The target is ATPase P, a bacterial protein, and the sequence here may cover just one of its domains. The site of interest is a strand, the loop after it and a neighboring helix, a surface mixing hydrophobic, polar and charged side chains. All structures and outcomes below come from computation, and none has been measured.

Target sequence: MICIDIPGREELRIDRLALDFNGTIAADGVLAEGVAERIALLSDLVDVIVLTADTYGSASAACEGLPLRLLTFPSDSAGLSKEEIVRSLGGGVCCVGNGYNDIGMFDLAALRIAVLGEEGTCAALLGHADVLVPGPCEALDLLLRPSRLRATLRA

Starting design, a 67-residue minibinder: VIRIKIEETVPAGPHNPLIKQAAEDYAAGAKADLEARGFDVRAPAIFTETDPKRLTIHIFFAIEPRQ

Predicted complex (target, then binder):
């Protein structure tokens, strides 16, 4: 569990990290450089869950050997599936995403990180996010370096 | 809103794709049956978790009586 004291708001308690795959931590089925290393470090602190559409063996291959749970769902129900996954996880969930279909899960999360991804970022998602970061490594570094998160969110 | 959750864990193996398809087919039929009984049904959320030994399937429905 990661606990983050942020002046002006209730202490954040993060038990689980829910990561959208395509457009967030990966492009074209390949993890962004530096993401696997950060997942390995974070797995000692929180349960790491990667969320992906069911149609790609590339996500399974990219995540092979990493200390994470890979949850797959049909692509035609992505938003509803992500929402129900986050609801089912329980505890404090940090969600990381870039797309319109991440809004539902962001609304359930304790911490909501939008990534300015190579494939674009849904502008509407920003109104549901706590923090916007320029890439997936920067998102993961907010949890590995909680002083950055505190400085960004403090009143 | 009434939430229905179905969770089943089975041994993983070469039948995983067949089992996943069967779960999707079941969820589609269950949705249709609930709609016929007078419920509005949000599209079922289905997700699977696979490890080398086990396949876990989760099916969720969120339903309300039709007004």
């Amino acid at each position: 569990m990661i606990c983050i004291d942020i002046p002006g708001r209730e202490e954040l308690r993060i038990d689980r990290l829910a990561l959208d795959f395509n457009g967030t931590i990966a492009a074209d089925g390949v993890l962004a450089e530096g993401v696997a290393e950060r997942i390995a470090l974070l797995s000692d602190l929180v349960d790491v869950i990667v969320l992906t559409a069911d149609t790609y063996g590339s996500a399974s291959a990219a995540c092979e050997g990493l200390p994470l749970r890979l949850l797959t769902f049909p692509s035609d129900s992505a938003g509803l599936s992500k929402e129900e996954i986050v609801r089912s996880l329980g505890g404090g969930v940090c969600c990381v995403g870039n797309g319109y279909n991440d809004i539902g899960m962001f609304d359930l999360a304790a911490l909501r990180i939008a990534v300015l991804g190579e494939e674009g970022t849904c502008a509407a998602l920003l109104g549901h996010a706590d923090v916007l970061v320029p890439g997936p490594c920067e998102a993961l570094d907010l949890l590995l370096r909680p002083s950055r998160l505190r400085a960004t969110l403090r009143a | 809103v009434i939430r229905i959750k179905i969770e089943e864990t089975v041994p993983a193996g070469p039948h995983n794709p067949l089992i996943k398809q069967a779960a999707e087919d079941y969820a589609a039929g269950a949705k249709a049956d609930l709609e016929a009984r007078g419920f509005d049904v949000r599209a079922p959320a289905i997700f699977t978790e696979t490890d080398p030994k086990r396949l876990t399937i989760h099916i969720f429905f969120a339903i309300e009586p039709r007004q």

The start has no reliably predicted placement on the target, so it has no contacts to describe. Each variant is built on the current lead, initially this design, and compared with it. Changed residues are always the binder's, and their contact partners are the target's.

The first variant has tryptophan in place of Arg3, in the binder's first strand, and methionine in place of Thr48, in its second. It scores below the start. Its placement is also uncertain, so contacts cannot explain the drop.

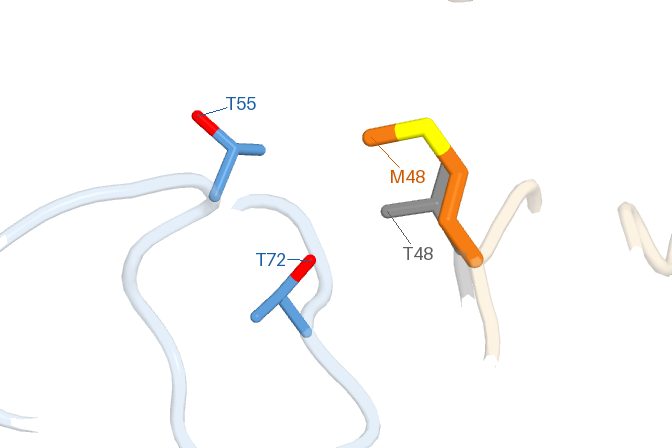
Methionine in place of Thr48 with target Thr55 and Thr72; in the close-ups, old side chains are gray, new ones orange and target residues blue. Only one of the repeated predictions is pictured each time, with dashes for its possible hydrogen bonds; the description keeps to bonds found in a majority of the models.

Next come lysine in place of Arg3 and valine in place of both Ile46 and Phe47 on the second strand. This scores about level with the start, which remains the current lead. Keeping the charge and trimming two hydrophobic side chains leaves the binder unplaced.

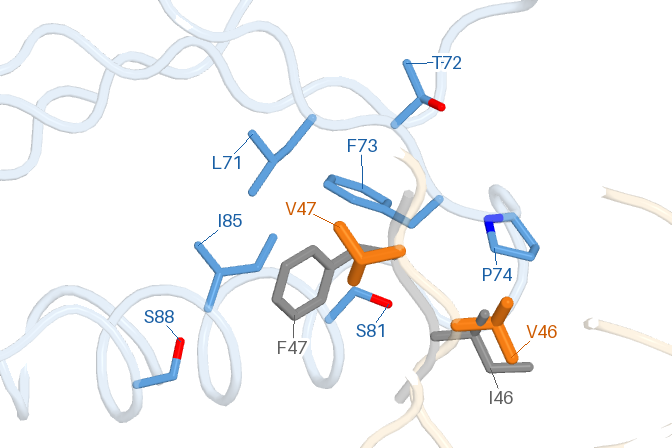
Valine in place of Ile46 and Phe47, with target Leu71 to Pro74, Ser81, Ile85 and Ser88.

Another variant puts serine in place of Arg42, on the second strand, and tyrosine in place of both Phe47 and the loop residue Glu49. It scores below the start, again with no dependable interface to show why.

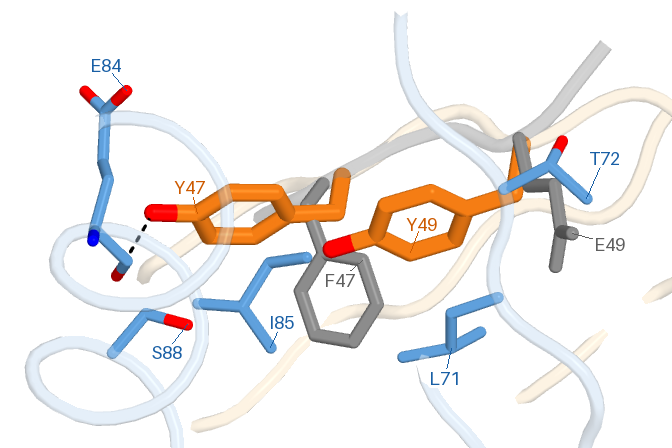
Tyrosine in place of Phe47 and Glu49, the old binder laid onto the new pose, with target Leu71, Thr72, Glu84, Ile85 and Ser88.

Now take arginine in place of Glu24 and phenylalanine in place of Tyr26, both in the binder's helix, with valine in place of Phe60 on the third strand. The variant scores above the start and becomes the current lead. The model now places it confidently: Arg24 rests against target Pro74 and forms a salt bridge with Asp76, Val60 lies against Glu84, and Phe26 has no consistent partner. Reversing the charge near Asp76 plausibly helps, but the three changes arrive together.

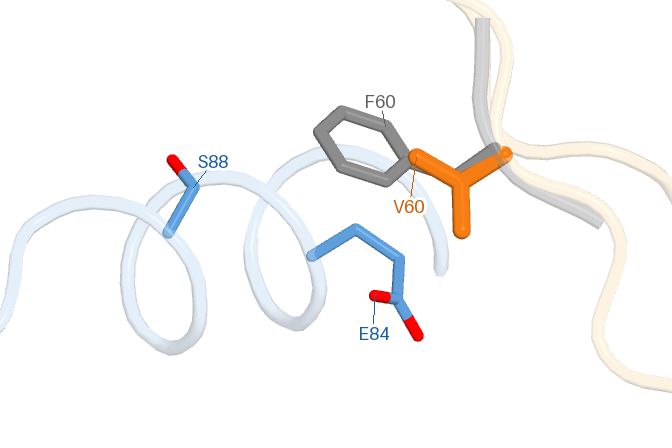
Valine in place of Phe60, with target Glu84 and Ser88.

On that lead, lysine goes in place of Arg3 and isoleucine in place of Val60. Arg3 pairs with target Glu84 and lies along Arg87 despite their like charges, while Val60 also touches Glu84. The result scores below the lead, and its placement becomes uncertain. Lysine may not reproduce arginine's reach and broad charged tip, though isoleucine's extra bulk could also matter.

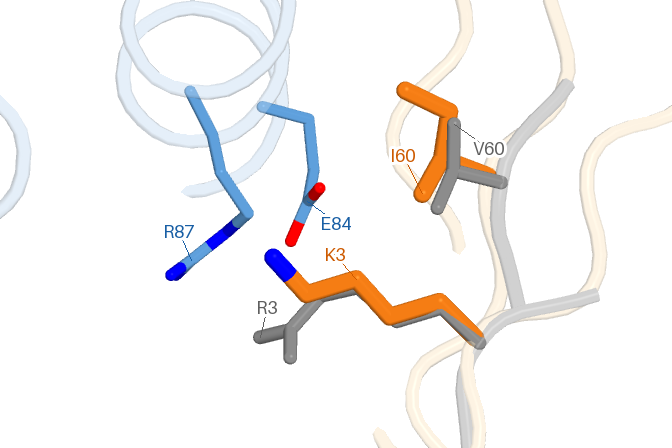
Lysine in place of Arg3 and isoleucine in place of Val60, laid onto the earlier pose, with target Glu84 and Arg87.

Lysine in place of Arg3 is then combined with glycine in place of Ala45 and glutamine in place of Glu49. Ala45 sits against target Leu80 and Glu84, and Glu49 touches Leu71 and forms a salt bridge with Arg69. This scores far below the lead, with no trustworthy docking. Glycine can loosen a strand and glutamine removes a charge pair, so there are several possible causes.

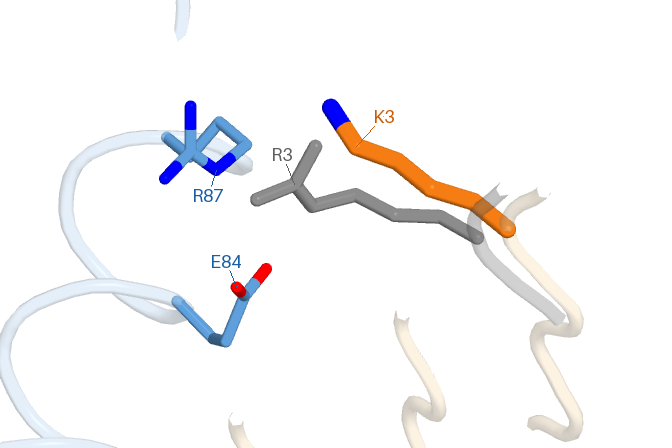
Lysine in place of Arg3, laid onto the earlier pose, with target Glu84 and Arg87.

A single change follows, phenylalanine in place of Val60, the residue against target Glu84. It scores below the lead and leaves the docking unresolved. The smaller side chain evidently suits this version of the binder, perhaps because the ring fits poorly in this arrangement.

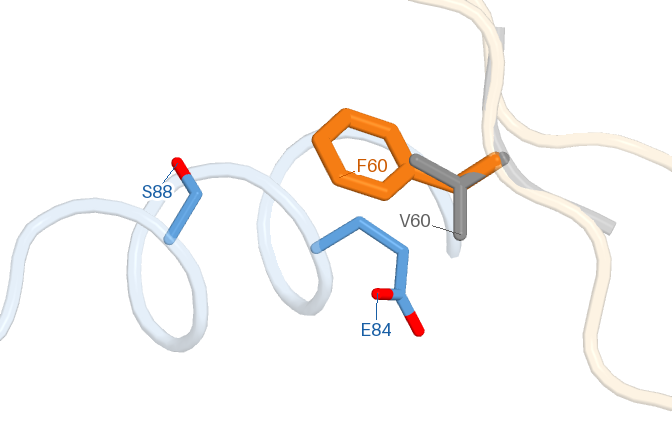
Phenylalanine in place of Val60, with target Glu84 and Ser88.

Valine in place of Arg42 is also tried alone. The arginine forms a salt bridge with target Glu83, close to the positive Arg87. The variant scores far below the lead and cannot be placed reliably. Valine has neither the length nor the charge to pair with Glu83, and that pairing probably outweighs any repulsion from Arg87.

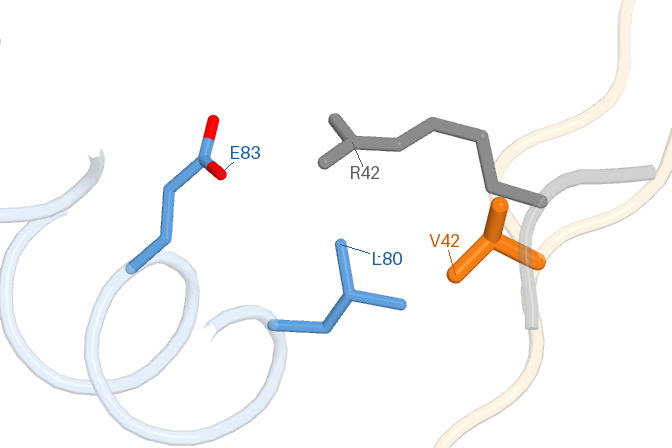
Valine in place of Arg42, laid onto the earlier pose, with target Leu80 and Glu83.

The next variant has histidine in place of Lys20, arginine in place of Ile46 and phenylalanine in place of Glu49. Lys20, in the helix, only grazes target Asp54 and Thr72; Ile46 leans on Pro74; Glu49 meets Arg69 and Leu71. It scores far below the lead, without a settled position. Putting a charge at a hydrophobic contact and removing a salt bridge could each contribute.

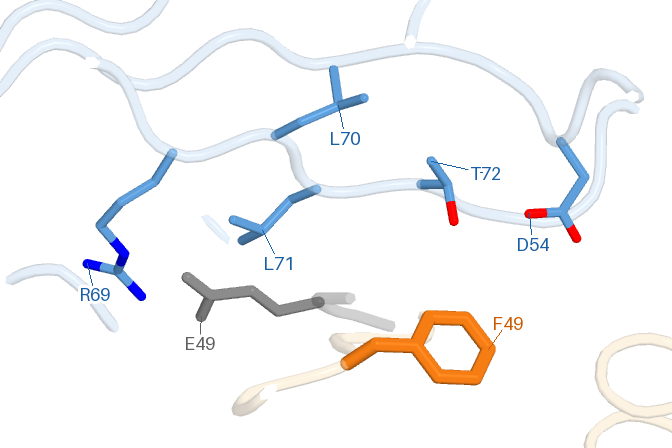
Phenylalanine in place of Glu49, laid onto the earlier pose, with target Asp54 and Arg69 to Thr72.

Then aspartate goes in place of Thr48, together with phenylalanine in place of Val60. Thr48 hydrogen bonds to target Thr72, including backbone to backbone, and Val60 touches Glu84. This scores above the lead and replaces it.

The binder shifts on the target. Asp48 forms a salt bridge with Arg69 and touches Leu71, while Phe60 meets Glu84 and Ser88. The strands pair differently, with binder Phe47 bonding backbone to backbone with Thr72, and Glu49 with Leu70. Ile46 gains Ile85, while Ala45 leaves Leu80 and Glu84 and Phe47 leaves Leu71. Since Phe60 alone lowered the score, the aspartate makes the difference here, probably by favoring an alignment that accommodates the ring.

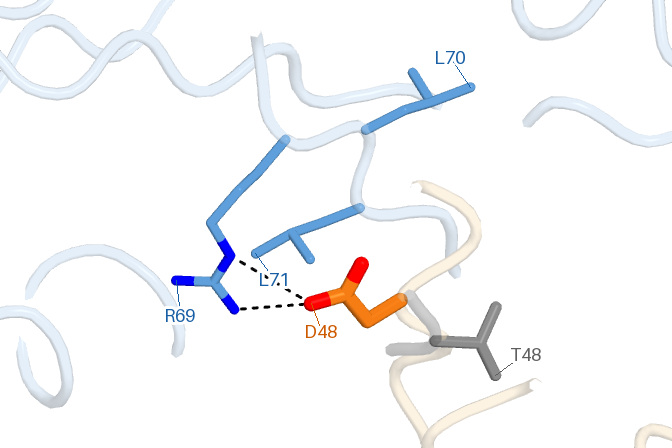
Aspartate in place of Thr48, the old binder laid onto the new pose, with target Arg69, Leu70 and Leu71.

From there, one variant puts glutamate in place of Arg42, leucine in place of Ile46 and tyrosine in place of Phe47. Arg42 now touches target Leu80 and bridges to Glu83 and Glu84, Ile46 sits against Ser81 and Ile85, and Phe47 pairs with the Thr72 backbone. It scores far below the lead. Glu42 only brushes Leu80, Leu46 meets Pro74 and hydrogen bonds to Ser81 through its backbone, and Tyr47 contacts Leu71, Phe73 and Ile85 without the strand bond. An acid facing two glutamates is the likeliest culprit, though it is not isolated.

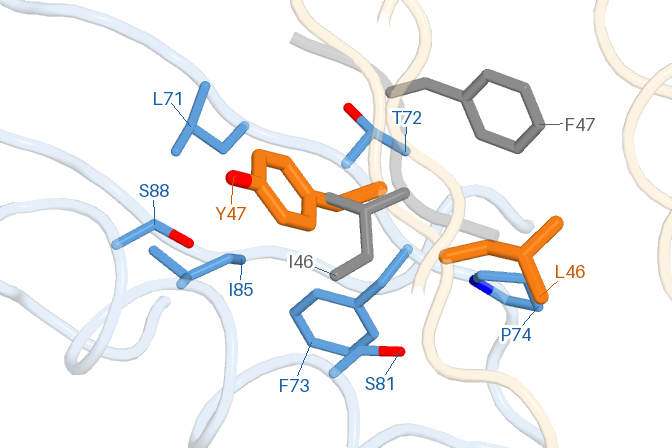
Tyrosine in place of Phe47 and leucine in place of Ile46, the old binder laid onto the new pose, with target Leu71 to Pro74, Ser81, Ile85 and Ser88.

Tyrosine in place of Phe47, the backbone partner of target Thr72, is next tested by itself. It scores above the lead and is carried forward. Tyr47 keeps the backbone bond and adds contact with Thr72, Phe73 and Pro74, while binder Arg24 regains its salt bridge with Asp76. Broader coverage of the strand may explain the gain. Both earlier variants containing this tyrosine scored lower, so a combination can hide a useful change.

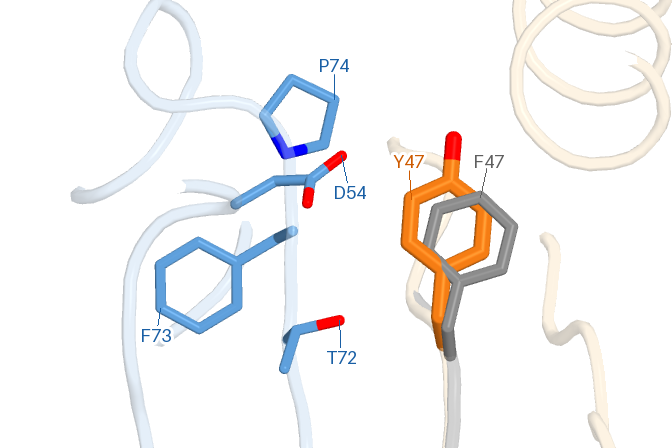
Tyrosine in place of Phe47, with target Asp54, Thr72, Phe73 and Pro74.

Now proline goes in place of Ile46, glutamine in place of Glu49 and methionine in place of Phe60. Ile46 touches target Ser81 and Ile85, and Phe60 touches Glu84, Ile85 and Ser88. Glu49 bonds to the Leu70 backbone and to Thr72, near the like-charged Asp54. The variant scores far below the lead, and no clear docking remains. Proline lacks a backbone NH and fits strands poorly, making it a natural suspect among the three.

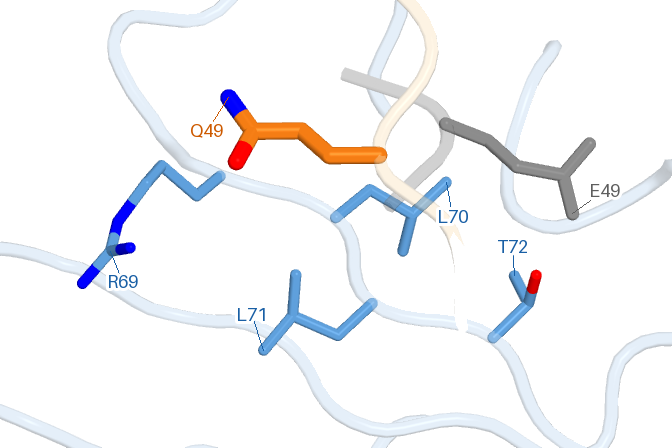
Glutamine in place of Glu49, with target Arg69 to Thr72.

Another set is glutamate in place of both Lys5 and Arg24, with leucine in place of Pro44. Lys5, on the first strand, has no regular partner; Arg24 meets target Pro74 and Asp76; Pro44, on the second strand, rests against Leu80 and Glu84. This scores above the lead and takes over.

Glu5 still has no steady partner, Glu24 keeps only Pro74, and Leu44 touches the same residues as the proline. Ile46 gains Glu84, while Arg42 loses its bridge to Glu84 and Tyr47 loses Pro74. These contacts do not clearly explain the gain, although leucine may make a more regular strand. The Asp76 salt bridge is evidently dispensable here.

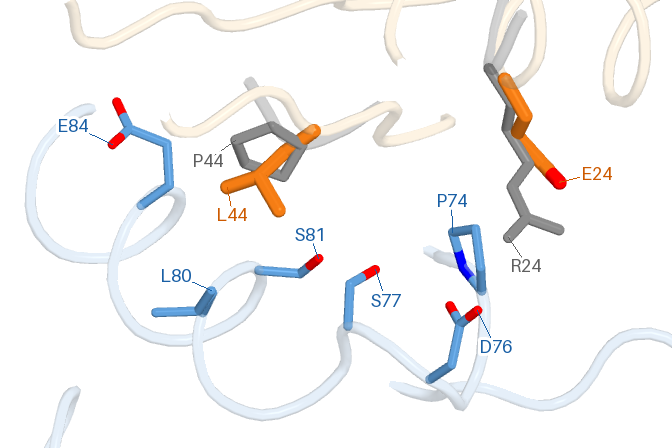
Leucine in place of Pro44 and glutamate in place of Arg24, with target Pro74, Asp76, Ser77, Leu80, Ser81 and Glu84.

Asparagine in place of Tyr47 alters only the residue that lies against target Thr72 and pairs with its backbone. It scores far below the lead. Asn47 keeps the backbone pairing and even adds hydrogen bonds to Thr72, but the packing is gone. The ring's surface appears to be worth more than those polar contacts.

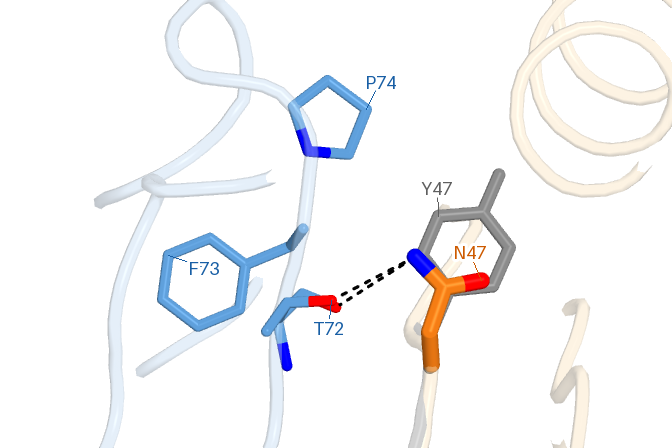
Asparagine in place of Tyr47, with target Thr72, Phe73 and Pro74.

A further variant has histidine in place of Tyr47, alanine in place of Glu49 and valine in place of Thr50. The first two bond to and lie against target Thr72, Glu49 also pairs with Leu70, and Thr50 touches Arg69 and hydrogen bonds to the Leu70 backbone. It scores far below the lead, with its placement in doubt. A smaller ring and two side chains unable to hydrogen bond probably undermine the grip on the strand.

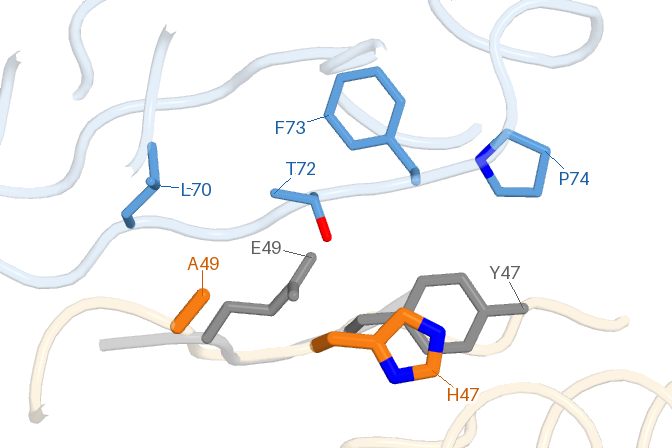
Histidine in place of Tyr47 and alanine in place of Glu49, with target Leu70, Thr72, Phe73 and Pro74.

Consider also valine in place of Ala45, phenylalanine in place of Asp48 and leucine in place of Phe60. Ala45 skims target Phe73 and Pro74, Asp48 engages Arg69 and Leu71, and Phe60 touches Glu84. The variant scores far below the lead. The binder moves: Val45 meets Leu80, Ser81 and Glu84, Leu60 meets Glu84 and Ser88, and Phe48 pairs with the Thr72 backbone, as Thr48 once did. Arg3 trades its Glu84 salt bridge for a hydrogen bond to Ser88. Losing the aspartate may let the strand slip back, though the other changes could contribute.

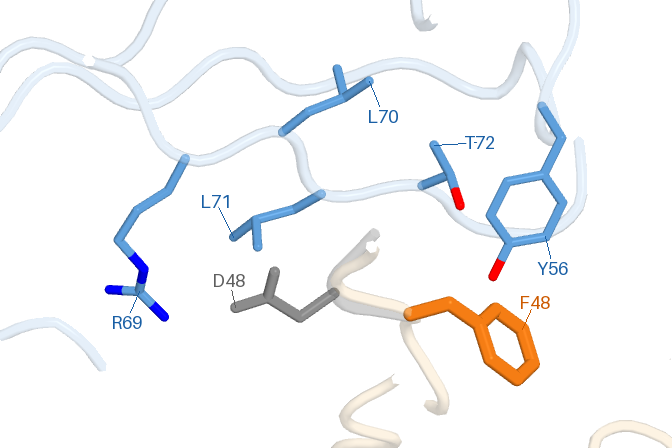
Phenylalanine in place of Asp48, with target Tyr56 and Arg69 to Thr72.

The best design overall is therefore the current lead, which scores far above the start and has a confidently predicted interface. It carries Glu5, Phe26, Leu44, Tyr47 and Asp48, with positions 24 and 60 back at their original residues.

Final design: VIRIEIEETVPAGPHNPLIKQAAEDFAAGAKADLEARGFDVRALAIYDETDPKRLTIHIFFAIEPRQ

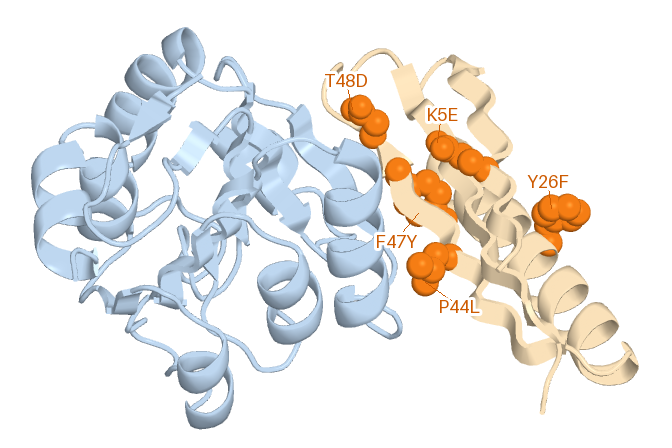
The final complex, target pale blue and binder pale orange, with side chains that differ from the start as orange spheres.

The predictions favor a binder that pairs along the target's strand, with binder positions 47 and 49 bonding to the backbones of Thr72 and Leu70. Position 47 does best as tyrosine, and position 48 as aspartate facing target Arg69. Glu49 and Thr50 add hydrogen bonds, although neither is tested alone.

Against the target's helix, they favor arginine at binder positions 42 and 3, reaching Glu83 and Glu84 respectively, and hydrophobic side chains at 44 and 46, covering Leu80, Ser81, Glu84 and Ile85. Position 60 depends on context, preferring valine alongside Thr48 but accepting phenylalanine alongside Asp48. Position 24 touches target Pro74 with either charge.

The clearest things to avoid, each shown by a single change, are trading Arg42 for a short uncharged side chain and Tyr47 for a small polar one. On weaker evidence from combinations, the predictions also disfavor an acid at 42, proline or arginine at 46, and losing the acid at 48 or 49.